The target, a NUDIX domain-containing protein from Actinomycetota: MKDRYLSVVDVYILLRRADGHILLMERANTGYADGQLCPPSGHLEDGESVIAGAIREASEEVGVFIAAQDLRCAHVVHYRSPEQQGRIGFFFVTDTWDGEPWNREPHKCARLLWTDPANPPATTVAYTAGALHQIANGNSFSLDGWPESDLLHR

The starting minibinder, 69 residues long: MTMRELRDKFLAFADEYRLYLLDGYNNSSDPELRAEYRAEYKEFAKFMRPVMERLAELADEEDRRRAAQ

The predicted pose of the binder on its target:
């Protein structure tokens, strides 16, 4: 029993201004969902908690510092890709950070924009748009890409 | 070296210090040390943002001039 099923863990960081708008990034030259919008995000790495990973990704992609106590987990999605790979996405929200966001990865990100999470642009990555919808409805957990019968176990 | 290459090289060089500060914060259990890493990151980021924004502007201007030739 040495081979266990493994899921990729992703962290997403919703930087929320006082007006309720969140920061999205337009993907470019990544080979996946290019031209679409997503929040600062990335894969969890070995040796870090999801909190440390969220702090690292926000710093790496948009240059802001978030203290651990200012992150709140707003939603967790268990996602199954069309390729049948399972992923677990942690969506964190913060109202507080040090610094002003800027595009630290211009080779992979065309621009930053602040948007109303209740009405995200149509070019928002479906995975992100789904999570924003769930958060707006107060749901802490969702399934995406799994059989309809599993959705009855909210 | 193009302005875009210069910007990328400077950011890559500075990025080692950013990672040092983040690792210090994330891996320290001493509240005083964590506060020091956070404060240092804040000053570092305050310096870096306007510098990088200006370098990006210069890189974009150079690209436009080259495309017009």
């Amino acid at each position: 029993m040495k081979d266990r099923y493994l899921s990729v863990v992703d962290v997403y960081i919703l930087l929320r201004r006082a007006d309720g708008h969140i920061l999205l990034m337009e993907r470019a030259n990544t080979g996946y969902a290019d031209g679409q919008l997503c929040p600062p995000s990335g894969h969890l790495e070995d040796g870090e908690s999801v909190i440390a990973g969220a702090i690292r990704e926000a710093s790496e992609e948009v240059g802001v510092f978030i203290a651990a106590q200012d992150l709140r987990c707003a939603h967790v999605v268990h996602y199954r890709s069309p390729e049948q790979q399972g992923r677990i996405g942690f969506f964190f929200v913060t109202d507080t950070w040090d610094g002003e966001p800027w595009n630290r990865e211009p080779h992979k990100c065309a621009r930053l924009l602040w948007t109303d999470p209740a009405n995200p642009p149509a070019t928002t990555v479906a995975y992100t748009a789904g999570a924003l919808h769930q958060i707006a409805n107060g749901n802490s957990f969702s399934l995406d890409g799994w059989p309809e019968s599993d959705l009855l176990h909210r | 070296m193009t302005m875009r290459e210069l910007r990328d090289k400077f950011l890559a060089f500075a990025d080692e210090y950013r990672l040092y500060l983040l690792d210090g914060y994330n891996n320290s259990s001493d509240p005083e040390l964590r506060a020091e890493y956070r404060a240092e990151y804040k000053e570092f980021a305050k310096f870096m943002r306007p510098v990088m924004e200006r370098l990006a502007e210069l890189a974009d201007e150079e690209d436009r001039r080259r495309a017009a030739q």

Two binder helices cover a site running from the target's I55, R56, S59 and E60, past its loop residue F65, to a loop bearing D98, W102 and R104. All structures and effects come from computer prediction, and none has been confirmed by experiment. Swaps are always in the binder, and each step starts from the best design so far, called the template.

Step 1 swaps L to Y at position 22 and Y to T at position 41. Both original residues rest on target F65, and Y41 hydrogen-bonds to target S59. The pair greatly weakens the predicted interaction. No reliable pose emerges; crowding at 22 or lost packing at 41 could be responsible.

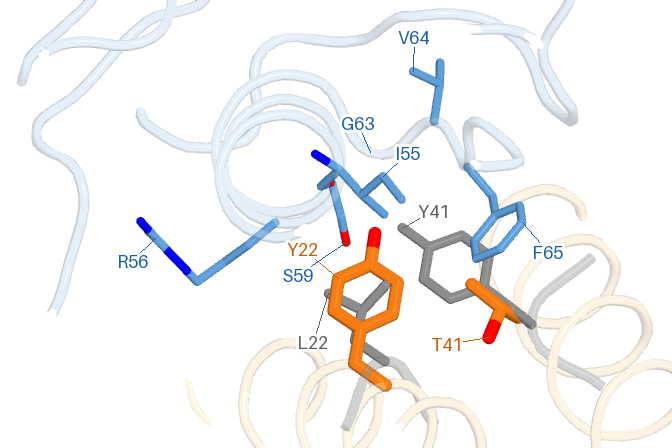
Y22 and T41 laid onto the earlier pose near target S59 and F65, with old side chains gray, new ones orange and target residues blue. These views use one predicted model apiece and draw its polar contacts as dashes; a bond that most other predictions lack is treated as absent in the text.

Step 2 swaps L to K at position 11, where leucine only grazes target W102 and R104. Compared with the template, this produces much tighter predicted binding and is kept. K11 lies near the like-charged target R104, which does not explain the gain. New contacts from binder R49 and E53 to the target's E100 backbone and W102 may contribute.

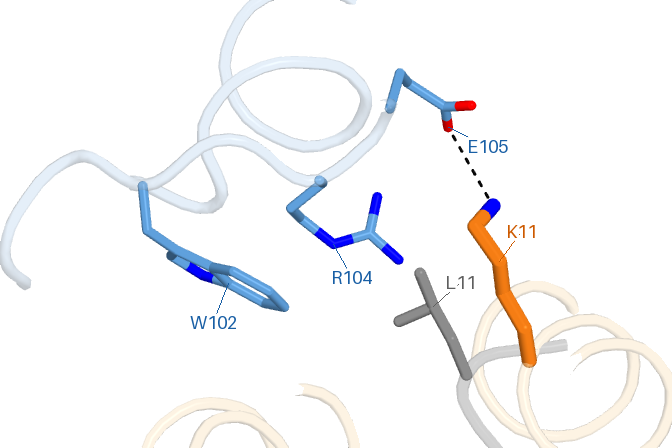
L to K at position 11, beside target W102, R104 and E105.

For step 3, consider Y to S at position 41, whose tyrosine covers target F65 and hydrogen-bonds to target S59 and G63. Predicted affinity falls sharply, and the pose is uncertain. Serine keeps a hydroxyl but is probably too short to reach these partners.

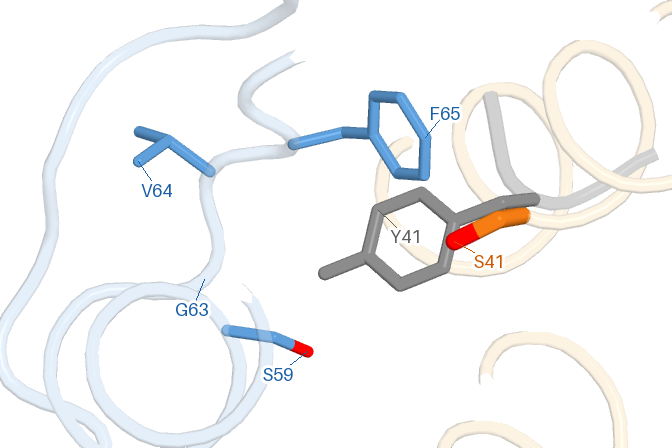
S41 laid onto the earlier pose, with target S59, G63 and F65.

Step 4 evaluates L to D at position 22 and R to M at position 38. Both original residues touch target F65, and R38 forms a salt bridge with target D98. The result is a far looser predicted binder with no dependable pose. Burying a carboxylate and losing the bridge are both plausible costs.

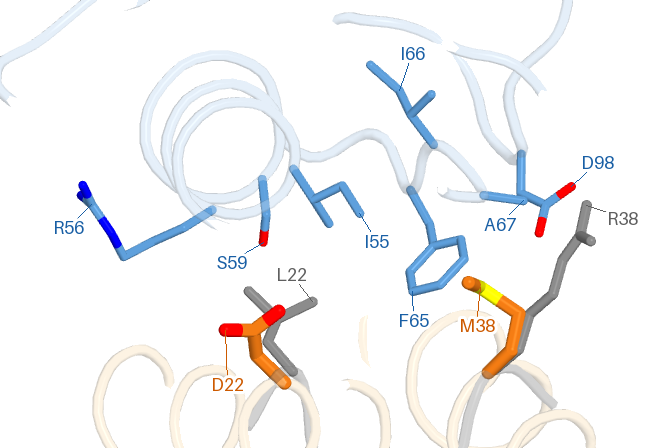
D22 and M38 laid onto the earlier pose, with target F65 and D98.

Step 5 swaps R to M at position 18 and R to K at position 49. R18 hydrogen-bonds to target S59 close to target R104, while R49 meets target E100 and W102. Together the swaps strengthen the predicted interaction, and both carry forward. M18 makes little contact, K49 stays on target W102, and binder K11 gains contacts with target E60, R104 and E105. Removing a positive charge may let K11 settle in.

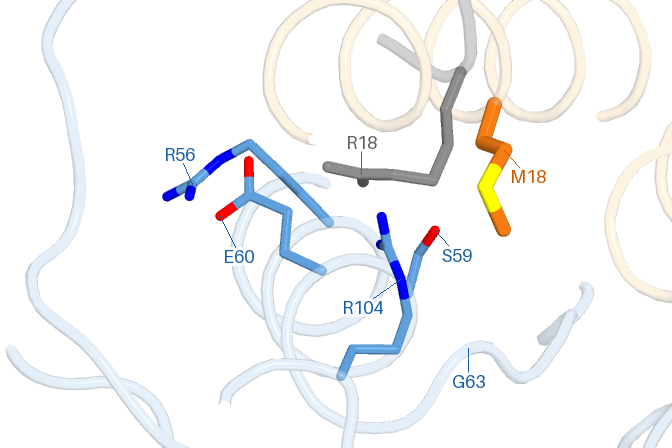
R to M at position 18, near target S59, E60 and R104.

Step 6 swaps L to R at position 22, Y to F at position 41 and K to L at position 42. L22 touches target I55 and F65, Y41 hydrogen-bonds to target S59 and V64, and K42 lies against target D98. Modelled binding is much looser than the template's. F41 still packs but cannot make those bonds, R22 leaves target F65, and L42 keeps its contact. Either loss could matter.

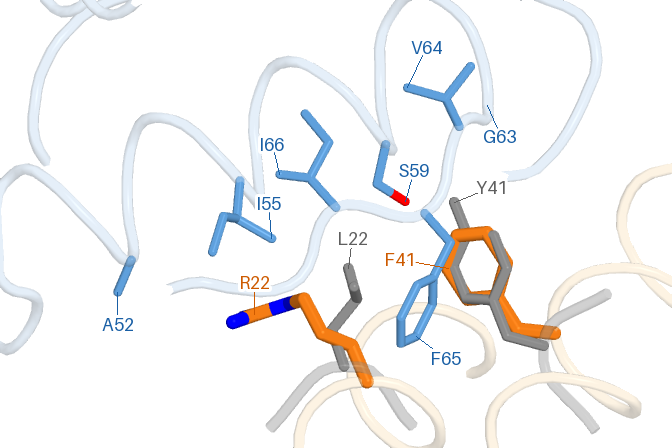
F41 and R22 in the binder, with target I55, S59 and F65.

For step 7, consider M to R at position 18, where methionine only brushes target S59, G63 and R104. Predicted affinity is greatly lowered. Arginine regains its bond to target S59, but binder K11 loses the contacts acquired in step 5. This lone swap suggests that another positive charge beside target R104 costs more than the bond returns.

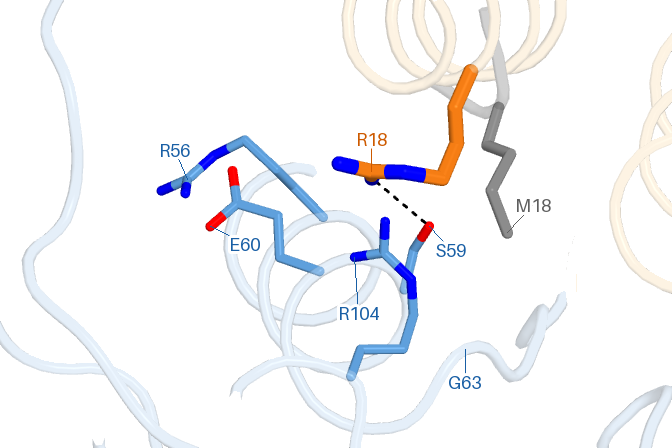
M to R at position 18, near target S59, E60 and R104.

Step 8 evaluates R to P at position 34, R to E at position 38 and K to R at position 49. The old residues respectively skim target Q69, pair with target D98 and rest on target W102. The variant is predicted to bind more loosely. R49 adds a hydrogen bond to the target's E100 backbone, but E38 loses the salt bridge, and proline may disturb the helix.

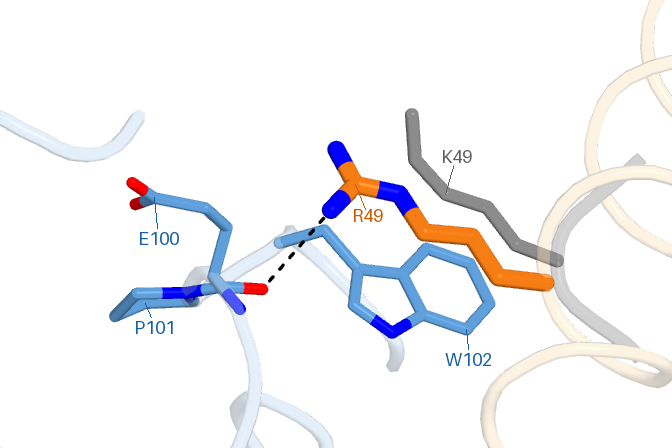
K to R at position 49, beside target E100 and W102.

Step 9 swaps D to A at position 15, L to Q at position 19 and R to M at position 34. D15 forms a salt bridge with target R104, L19 leans on target R56, and R34 hardly reaches target Q69. The trio severely weakens the computed interaction. The pose is unresolved, though alanine's inability to form the bridge is a likely factor.

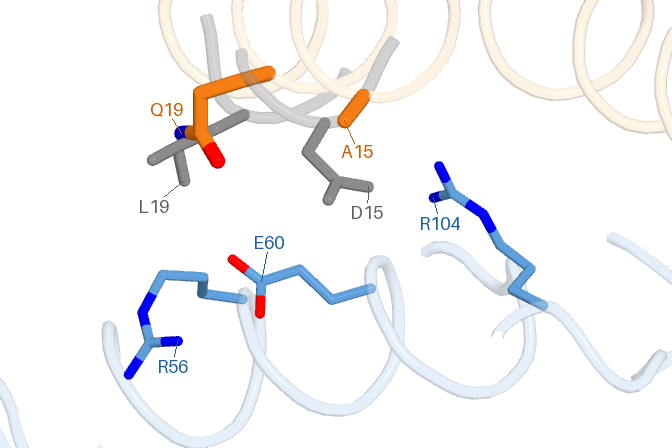
A15 and Q19 in the binder, with target R56, E60 and R104.

Step 10 swaps R to S at position 38, K to F at position 49 and M to F at position 52. R38 contacts target F65 and D98, and the other two touch target W102. This produces far looser predicted binding, without a trustworthy pose. Serine cannot replace the salt bridge, and two new rings may crowd the tryptophan.

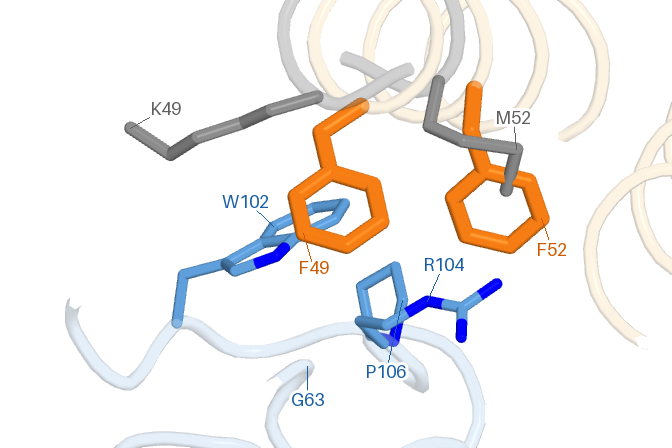
F49 and F52 in the binder, with target W102 and R104.

For step 11, consider Y to F at position 25, R to W at position 38 and E to D at position 53. Y25 and R38 lie against target F65, R38 also pairs with target D98, and E53 grazes target W102. Expected affinity drops steeply, and the binder cannot be placed reliably. A bulky, uncharged residue at 38 is one possible cause.

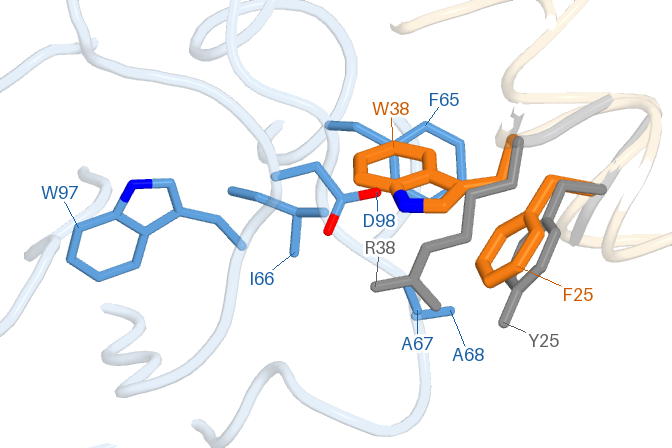
W38 and F25 laid onto the earlier pose, with target F65, A67 and D98.

Step 12 evaluates D to N at position 15 and L to I at position 19, which contact target R104 and R56 respectively. The result is a much looser predicted binder. I19 keeps its packing, but N15 offers only a hydrogen bond in place of the salt bridge, and binder K11 loses contact with target E60 and R104. The negative charge probably matters.

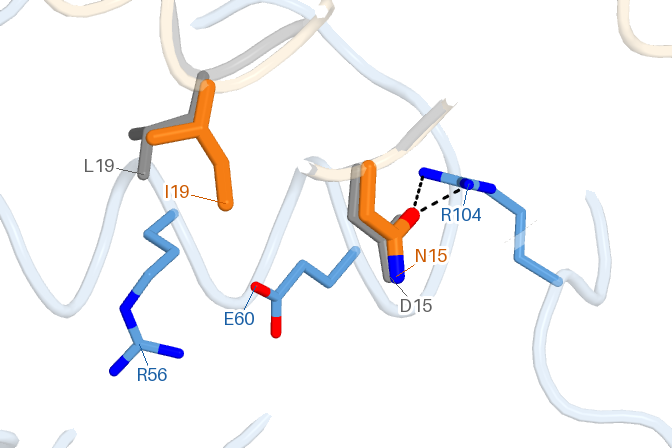
N15 and I19 in the binder, with target R56, E60 and R104.

Step 13 swaps Y to W at position 25 and Y to Q at position 41. Both tyrosines touch target F65, and Y41 also bonds to target S59 and V64. The pair greatly weakens the modelled interaction, leaving no clear pose. Tryptophan may be too large, and glutamine lacks a ring for packing.

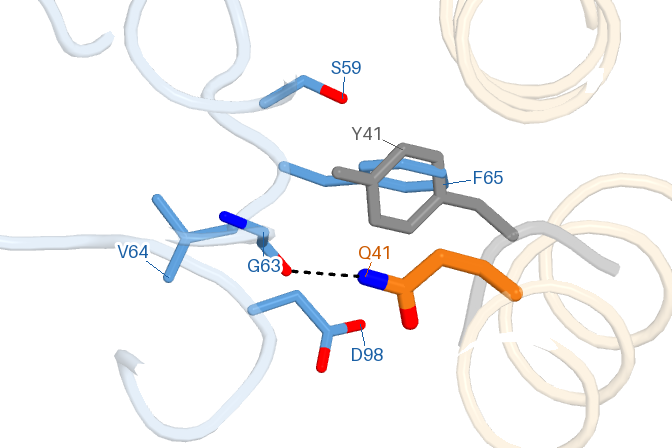
Y to Q at position 41, near target S59, V64 and F65.

Step 14 swaps R to K at position 7, K to L at position 11 and K to R at position 42. R7 skims target H107, K11 bonds to the target's E60 backbone and pairs with its E105, and K42 touches target D98. Predicted binding is far looser. R42 gains a salt bridge to target D98, but losing lysine's polar contacts at 11 likely outweighs it, consistent with step 2.

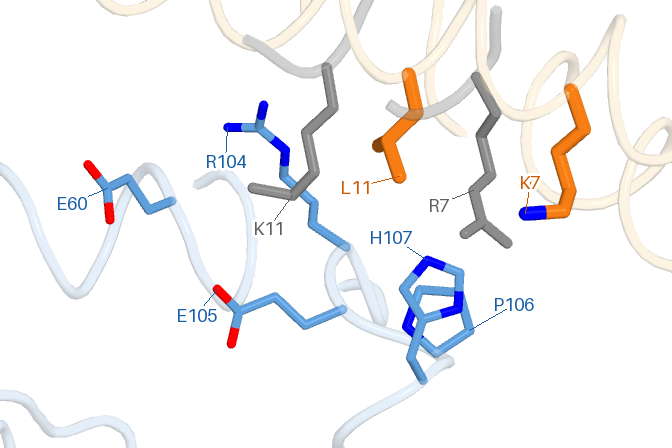
L11 and K7 in the binder, with target E60, E105 and H107.

For step 15, consider N to L at position 26, R to M at position 38 and M to F at position 48. N26 bonds to the target's A68 backbone, R38 pairs with its D98, and M48 touches its W102 and R104. Computed affinity is much lower. L26 shifts to target A52, while M38 and F48 retain packing, so the lost polar links may be the cost.

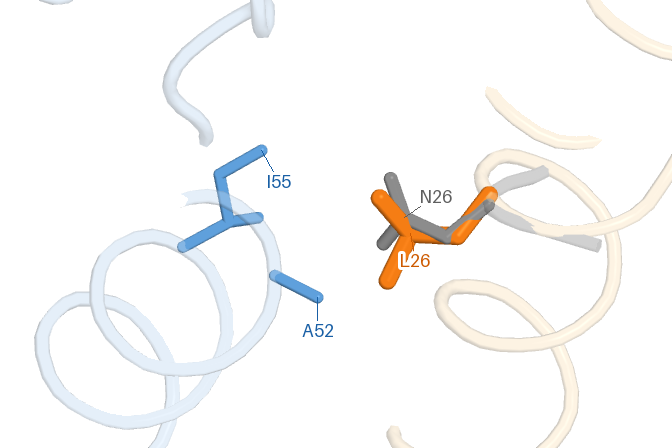
N to L at position 26, with the old binder laid onto the new pose, near target A52 and I55.

Step 16 evaluates Y to E at position 41 and M to I at position 48. Y41 meets target S59, V64 and F65, and M48 meets target W102 and R104. The variant is predicted to bind far more loosely, with no settled pose. A carboxylate probably suits the tyrosine's niche poorly.

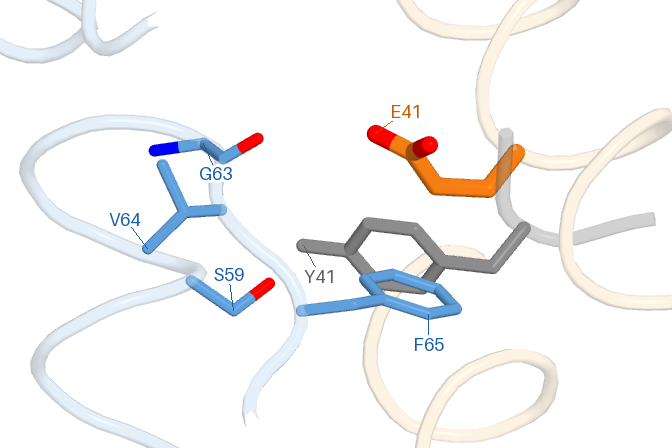
Y to E at position 41, near target S59, V64 and F65.

Step 17 swaps R to F at position 7, M to D at position 48 and K to R at position 49. R7 brushes target H107, M48 rests on target W102 and R104, and K49 shares that tryptophan. The combination strengthens the predicted interaction and is kept. F7 packs against target P106, D48 forms a salt bridge with target R104, and R49 stays on target W102. Both new contacts plausibly help, but their effects cannot be separated.

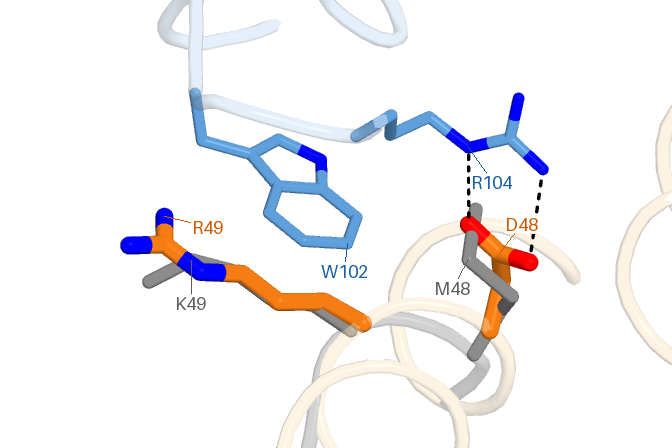
D48 and R49 in the binder, with target W102 and R104.

The best design overall comes from step 17 and is predicted to bind far more tightly than the start. It carries F7, K11, M18 and D48, with position 49 back to arginine: MTMRELFDKFKAFADEYMLYLLDGYNNSSDPELRAEYRAEYKEFAKFDRPVMERLAELADEEDRRRAAQ

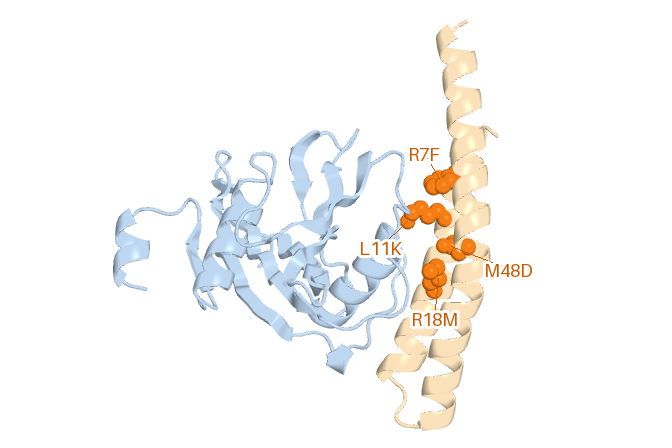
The final complex, with the target pale blue, the binder pale orange and side chains that differ from the start as orange spheres.

The predictions favor a binder that surrounds target F65 with L22, Y25, R38 and Y41. Position 41 appears to need both ring and hydroxyl, and position 38 an arginine that reaches target D98. Every variant altering these four fares worse, although only Y41 is tested alone.

Around target R104, the predictions favor acids at binder positions 15 and 48, neutral methionine at 18, and lysine at 11 to reach target E60 and E105. Binder F7 adds packing against target P106, as R49 and M52 do against target W102. They argue against arginine at 18, removing the charge at 11, 15 or 38, and placing charged residues at 22 or 41.